Interviewer: The target is a SPOR domain-containing protein from Comamonadaceae: MDEAAKAQALLDGKDVSAATPAVEGRFVVQVGAFSDAGKAREARLKVERAGLKTYTQVVETKDGRRTRVRVGPFADRAGADEAVAKLKKLDMSAAVLVL

The starting nanobody, numbered sequentially, is: QVQLVESVGGLVQPGDSLRLSCAASGPDFSKYFMAWFRQVPGKEREFVSHISRSGYEMYADSVEGRFTISRDSAKRTVYLQMNTLAPEDTAAYYCAATRRFVGEPLRAKGYDSWGQGTLVTVSS

Here is the predicted structure of the unmutated complex.
Amino acid sequence: MDEAAKAQALLDGKDVSAATPAVEGRFVVQVGAFSDAGKAREARLKVERAGLKTYTQVVETKDGRRTRVRVGPFADRAGADEAVAKLKKLDMSAAVLVL
Amino acid sequence: QVQLVESVGGLVQPGDSLRLSCAASGPDFSKYFMAWFRQVPGKEREFVSHISRSGYEMYADSVEGRFTISRDSAKRTVYLQMNTLAPEDTAAYYCAATRRFVGEPLRAKGYDSWGQGTLVTVSS
Repeated sequence: MDEAAKAQALLDGKDVSAATPAVEGRFVVQVGAFSDAGKAREARLKVERAGLKTYTQVVETKDGRRTRVRVGPFADRAGADEAVAKLKKLDMSAAVLVL
Repeated sequence: QVQLVESVGGLVQPGDSLRLSCAASGPDFSKYFMAWFRQVPGKEREFVSHISRSGYEMYADSVEGRFTISRDSAKRTVYLQMNTLAPEDTAAYYCAATRRFVGEPLRAKGYDSWGQGTLVTVSS
């Protein structure tokens, strides 16, 4: 949880913005995984207009790039569920993932 | 109520590709969230892939980058393109659907219509 832990997280490519402890309840909401960057951007814009901050993760494969669009992280399930309710109003899929 | 029929699966070699299709009969195909699950005997059904009615895709980590879900409203069909198949992909594959908003698309309980399943065997 000190400098060494932050350095290791950076080497592993993990998000260190929160300097997060290993909380079993840490939650994100995934909107989708897109092979089309334009569709990923459209999804992000739609979600952000509803007041939710998004981030992306790019997965490189031999078949090309895939962009995951996610909301969070949330410290608890209630925050994730609130995001899901907003995504429901947008008629979008929402998968709650526990990190 | 939608009825779902999967295409015939098959026996393939490691590294091969196979495309499954799931034909949906009944009204309002465009209103359905669709998914693929798979099951190895003695285990619970495992999430493979999901596509929202607006075309937003999700994948299990084990298949992401190798499998692609798509839908064709004109043919009322959902597809699963499976590339780089490995013996661990051997399973009965099931098509699933629901008209309800899917807050937990990774869980089988979120889907209320199911196909009969089709066997895919990847030789070891």

Designer: All structures and outcomes here are computed predictions, untested by experiment.

Interviewer: The first trial swaps binder arginine 53 to serine, tyrosine 56 to aspartate and methionine 58 to leucine, all in CDR2. On the target, Arg53 salt-bridges Asp91, Tyr56 packs against Val31, Phe34, Ala43 and Met92, and Met58 against Val31 and Ser93 through Ala95. Is binding predicted to improve?

Designer: No, it falls, with no reliable pose. Losing a salt bridge and putting charge on a hydrophobic patch could both hurt, but the swaps can't be separated.

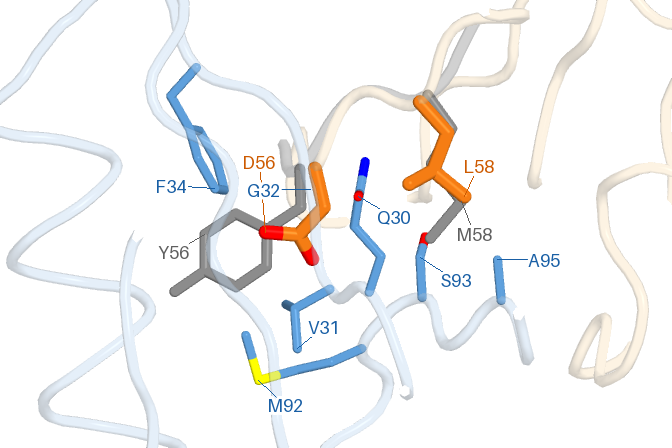
Methionine 58 to leucine and tyrosine 56 to aspartate near target Val31, Phe34 and Met92, with old side chains gray, new ones orange and target residues blue. In every panel, a dashed line is a polar contact in that particular model; the text counts only contacts that most of the models share.

Interviewer: Next come glutamate 57 to tyrosine, glycine 103 to alanine and glutamate 104 to glycine. Glu57 hydrogen-bonds backbone to backbone with target Ala33, Gly103 grazes target Ala94 through Val96, and Glu104 salt-bridges target Arg77. Beneficial, detrimental or neutral?

Designer: Detrimental, as predicted. The placement becomes uncertain. Moving a glycine may reshape CDR3, though no single swap can be blamed.

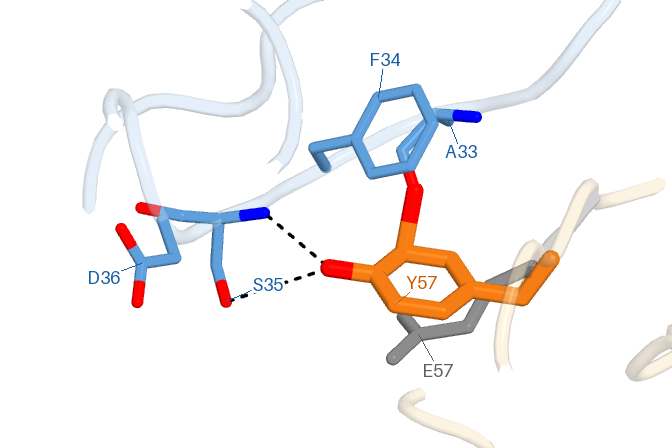
Glutamate 57 to tyrosine near target Ala33 and Phe34.

Interviewer: Does tyrosine 56 to phenylalanine alone, on the target's Phe34 patch, hold on more tightly?

Designer: Seemingly not; its predicted grip loosens and the pose is doubtful. Only the hydroxyl is gone, and it had no evident hydrogen bond, so the contacts don't explain this.

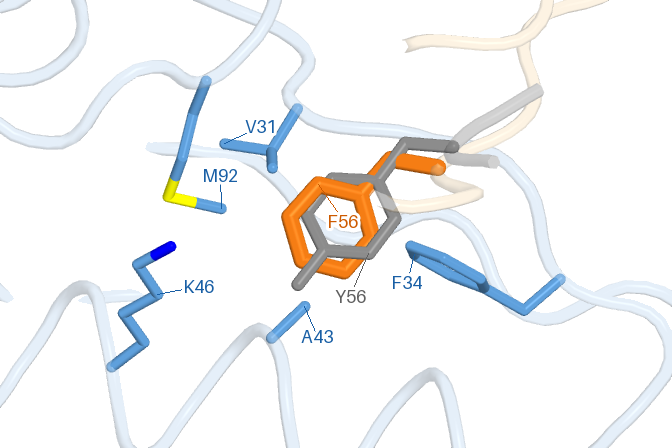
Tyrosine 56 to phenylalanine near target Phe34, Ala43 and Met92.

Interviewer: Arg100 in CDR3 has no steady target contact. Does arginine 100 to glycine gain binding?

Designer: No, predicted binding is about level. Glycine makes no lasting contact either, though binder Leu106 now meets target Ala95. This side chain appears dispensable. The starting design remains the incumbent.

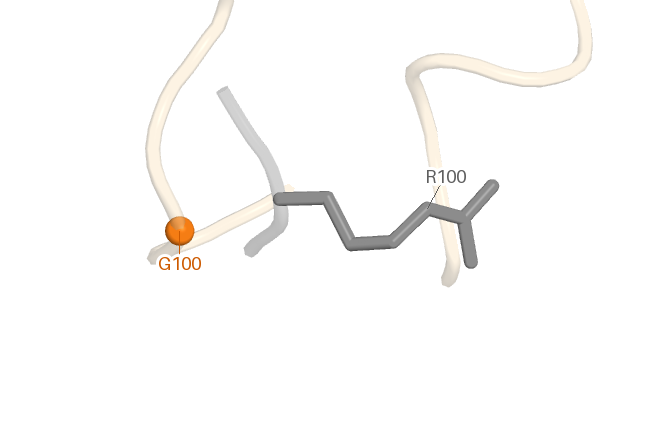
Arginine 100 to glycine, with no target residue close enough to draw.

Interviewer: How would you label tyrosine 56 to arginine, replacing the ring against target Phe34 and Met92?

Designer: Detrimental in the prediction, with no trustworthy pose. A flexible, charged chain probably suits that greasy surface poorly.

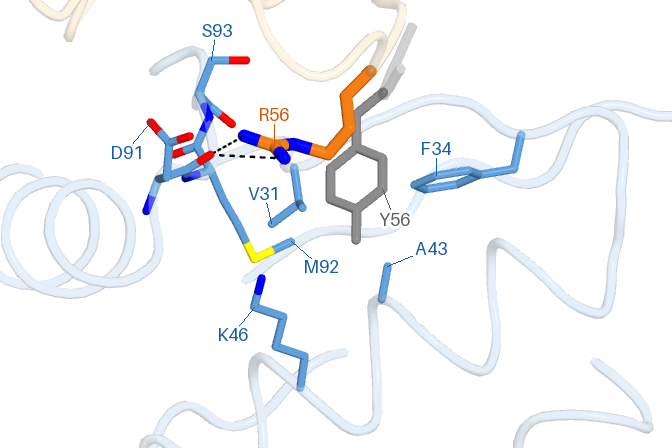
Tyrosine 56 to arginine near target Phe34, Lys46 and Met92.

Interviewer: Does tyrosine 56 to valine grip that same patch more tightly?

Designer: Seemingly not; the modelled hold weakens and the placement is unclear. Taken with phenylalanine, this suggests that hydrophobicity alone is insufficient here.

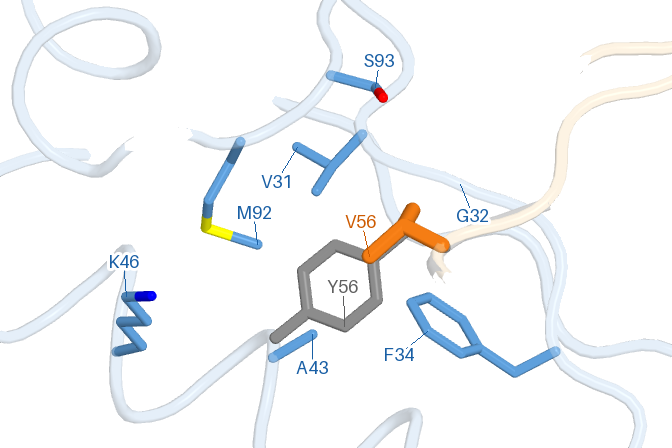
Tyrosine 56 to valine near target Val31, Phe34 and Met92.

Interviewer: Binder His50 packs against target Ser93 and hydrogen-bonds to it. Is histidine 50 to asparagine a gain?

Designer: No, it is predicted to lose binding, without settling into place. Asparagine can hydrogen-bond, but may lack the ring's reach and shape.

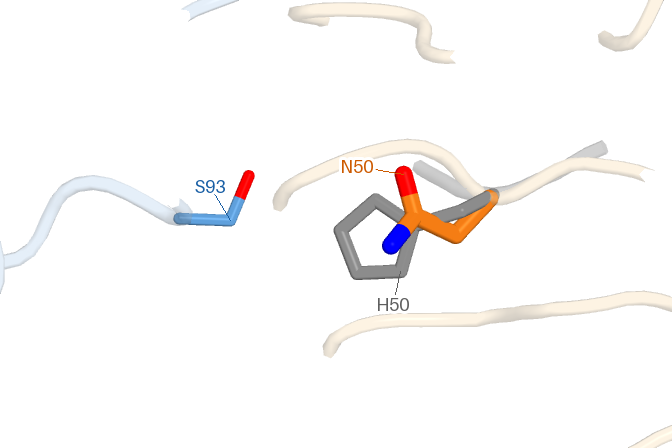
Histidine 50 to asparagine near target Ser93.

Interviewer: What label fits arginine 53 to valine, at the salt bridge with target Asp91?

Designer: Detrimental, by prediction, and no convincing pose emerges. Valine cannot pair with a carboxylate, so that bridge likely matters.

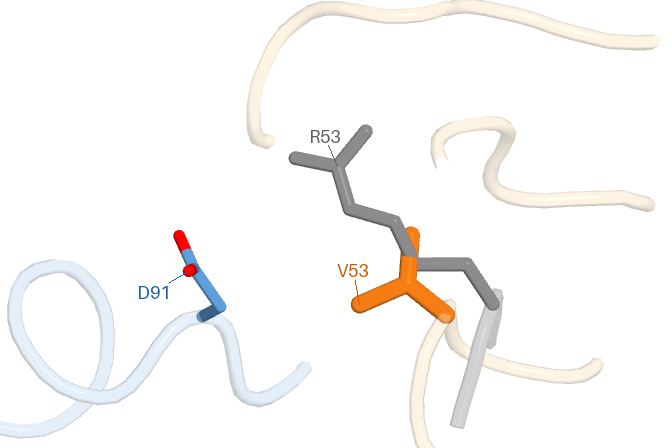
Arginine 53 to valine near target Asp91.

Interviewer: Binder Ser52 only brushes target Ser93. Does serine 52 to valine tighten the hold?

Designer: Seemingly not; the computed grip slackens and the pose is unreliable. A branched side chain may crowd this spot.

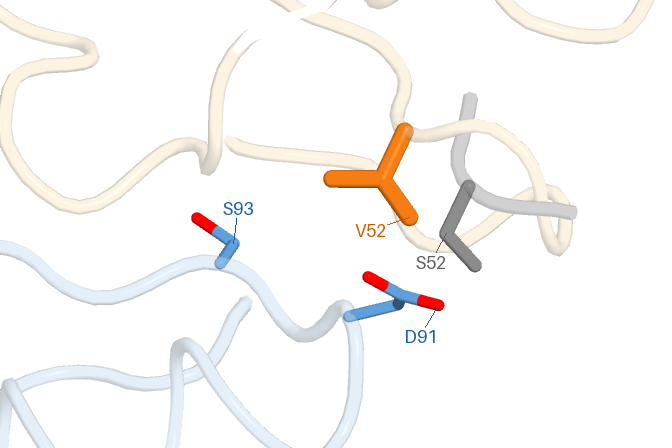
Serine 52 to valine near target Asp91 and Ser93.

Interviewer: Now phenylalanine 101 to serine, valine 102 to alanine and proline 105 to leucine. On the target, Phe101 rests against Val84 and Lys88, Val102 skims Ala94, and Pro105 lies on Ala94 and Ala95. Does binding rise?

Designer: No, the prediction is roughly neutral, so the incumbent stays. Ser101 meets target Asp91, Ala102 target Lys88, Leu105 target Ser93 and Leu106 target Ala95, while Glu104 loses its salt bridge. CDR3 seems able to rearrange, perhaps balancing gains against losses.

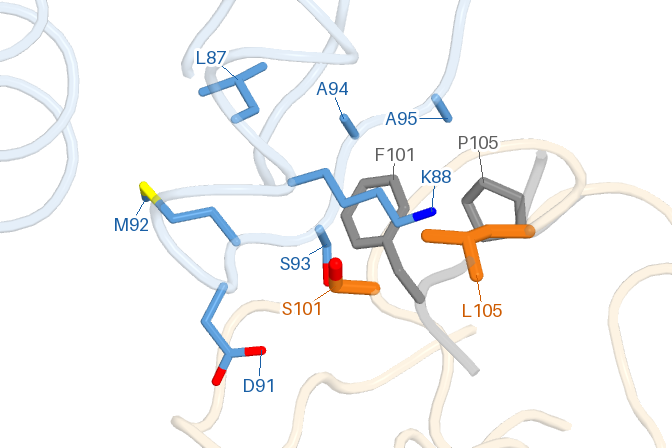
Phenylalanine 101 to serine and proline 105 to leucine near target Lys88, Asp91 and Ser93.

Interviewer: And your label for serine 52 to tyrosine, at that light contact with target Ser93?

Designer: Predicted detrimental, with no dependable pose. Like valine, tyrosine is bulkier than serine, suggesting limited room.

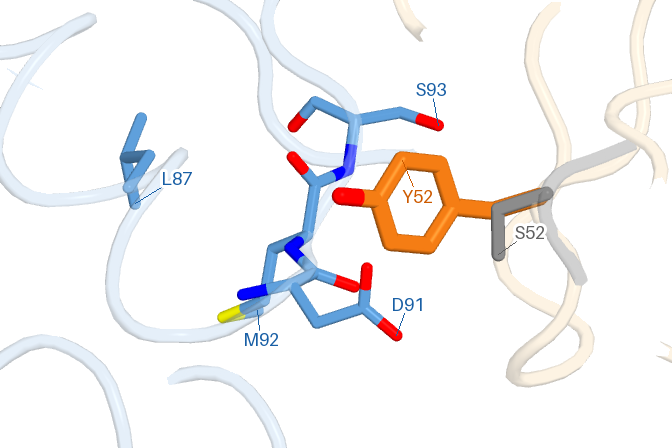
Serine 52 to tyrosine, laid onto the earlier design's pose, near target Asp91 and Ser93.

Interviewer: Phe101 leans on the target helix at Val84 and Lys88. Does phenylalanine 101 to tyrosine hold more tightly?

Designer: Seemingly yes, by a large predicted margin, and it becomes the incumbent. The ring keeps its contact with Lys88 and the residue now hydrogen-bonds to the backbone of target Met92, plausibly anchoring CDR3 through the hydroxyl. Binder Leu106 also reaches target Ala95, but it did that in the neutral trials too.

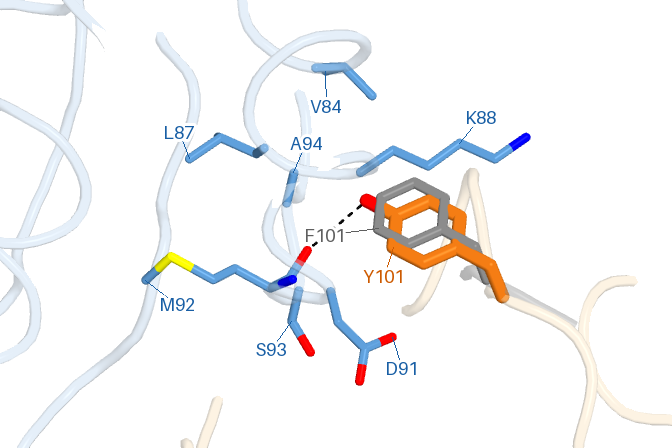
Phenylalanine 101 to tyrosine near target Val84, Lys88 and Met92.

Interviewer: With Tyr101 in place, does histidine 50 to glutamine, at the hydrogen bond to target Ser93, gain binding?

Designer: No, predicted binding drops sharply and the pose becomes uncertain. Neither the shorter nor the longer amide replaces histidine, so the ring's geometry probably counts.

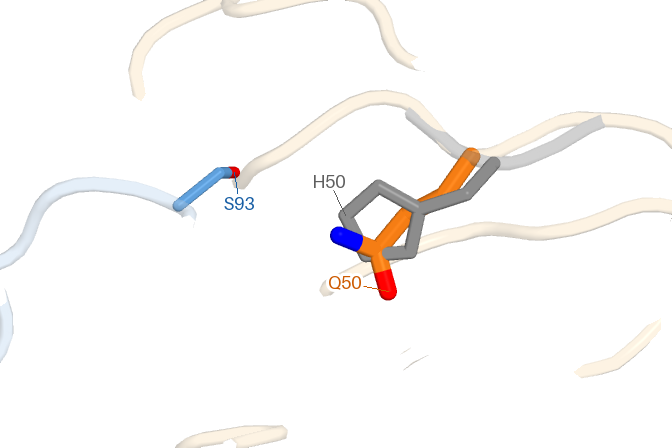
Histidine 50 to glutamine near target Ser93.

Interviewer: Take glutamate 57 to phenylalanine, tyrosine 59 to glutamine and proline 105 to isoleucine. On the target, Glu57 pairs with Ala33's backbone, Tyr59 packs against Ala33 and Arg66 and hydrogen-bonds to the latter, and Pro105 covers Ala94 and Ala95. Which label?

Designer: Strongly detrimental in the prediction, with no credible placement. Removing an acid and a tyrosine near target Arg66 may be costly, but the swaps are confounded.

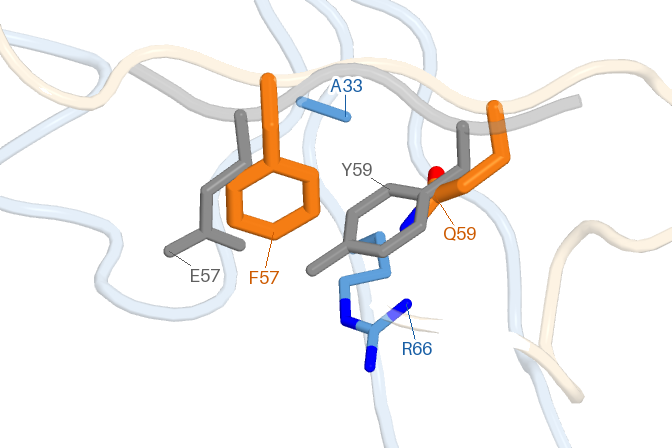
Glutamate 57 to phenylalanine and tyrosine 59 to glutamine near target Ala33 and Arg66.

Interviewer: Met58 touches target Val31 and Ser93 through Ala95. Is the hold tighter with methionine 58 to leucine alone?

Designer: Seemingly yes; predicted binding improves, making this the incumbent. Leu58 packs against target Gln30 and Ala95, and its less flexible side chain may sit better across those strands. The first trial included this swap, showing how a group can hide a useful change.

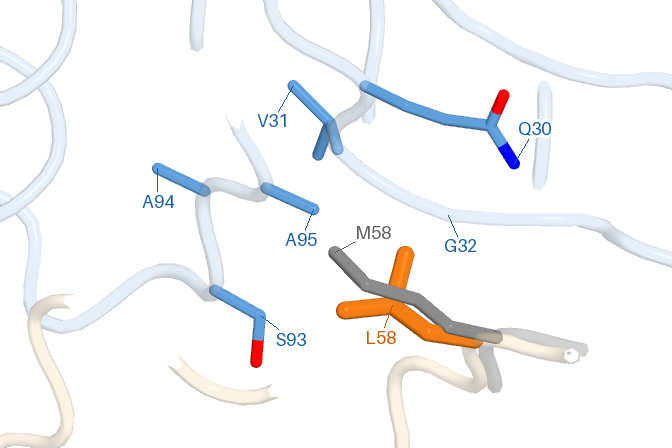
Methionine 58 to leucine near target Gln30, Val31 and Ala95.

Interviewer: Consider serine 54 to arginine, glutamate 104 to glutamine and proline 105 to valine. Ser54 grazes target Asp91, Glu104 now only brushes target Arg77, and Pro105 sits on target Ala94 and Ala95. Is this a gain?

Designer: Yes, a large predicted gain, and all three join the incumbent. Arg54 salt-bridges Asp91, despite the like charge of target Lys46 nearby. Gln104 packs against target Val96 and hydrogen-bonds to its backbone. Val105 keeps proline's packing and adds a backbone hydrogen bond with Ala94, plausibly through the NH that proline lacks. Binder His50 and Leu58 also gain packing, while Tyr56 leaves target Val31. No swap can take sole credit.

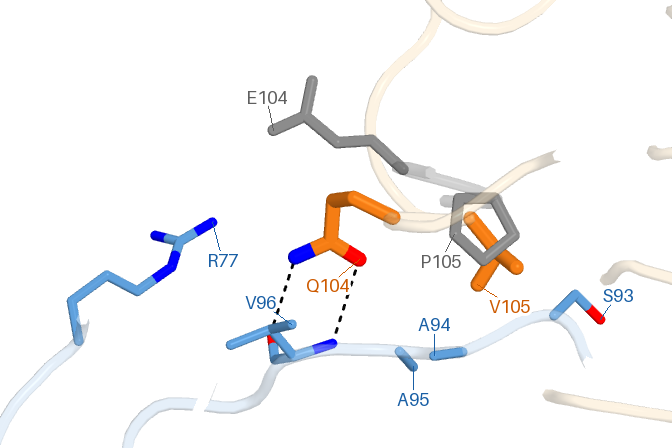
Proline 105 to valine and glutamate 104 to glutamine near target Arg77, Ala94 and Val96.

Interviewer: Tyr101 now packs against target Leu87, Lys88, Met92 and Ser93, and still bonds to Met92's backbone. How do you label tyrosine 101 to phenylalanine?

Designer: Heavily detrimental, as computed, so tyrosine stays. Phenylalanine touches target Val84, Leu87, Lys88 and Met92 but loses the hydrogen bond, supporting the hydroxyl as the source of the earlier gain.

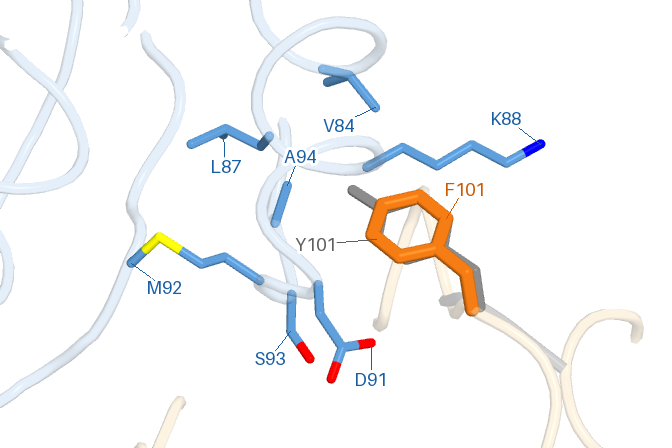
Tyrosine 101 to phenylalanine near target Leu87, Lys88 and Met92.

Interviewer: Which design is best overall?

Designer: The one carrying Arg54, Leu58, Tyr101, Gln104 and Val105, predicted to bind far better than the start, with a confidently modelled interface: QVQLVESVGGLVQPGDSLRLSCAASGPDFSKYFMAWFRQVPGKEREFVSHISRRGYELYADSVEGRFTISRDSAKRTVYLQMNTLAPEDTAAYYCAATRRYVGQVLRAKGYDSWGQGTLVTVSS

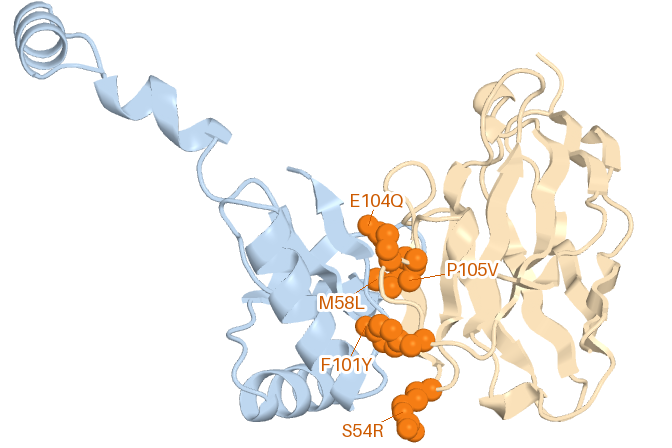
The final complex, target pale blue and binder pale orange, with side chains changed from the start as orange spheres.

Interviewer: What does this target want from a binder?

Designer: The predictions favor close engagement of target Asp91 through Leu97. In CDR3, that means tyrosine at 101 bonding to Met92's backbone, with Val102 and Val105 pairing with Ala94's backbone and Gln104 bonding to Val96's. In CDR2, they favor histidine at 50 against target Ser93, a small serine at 52, arginine at 53 and probably 54 facing target Asp91, tyrosine at 56 on the hydrophobic patch, and leucine at 58 across the strands. Binder Glu57, Asp61 and Glu64 complement target Arg66 and Arg68, though none was tested alone.

They argue against bulk at 52, amides at 50, removing the charge at 53, and replacing Tyr56 or Tyr101, even with phenylalanine.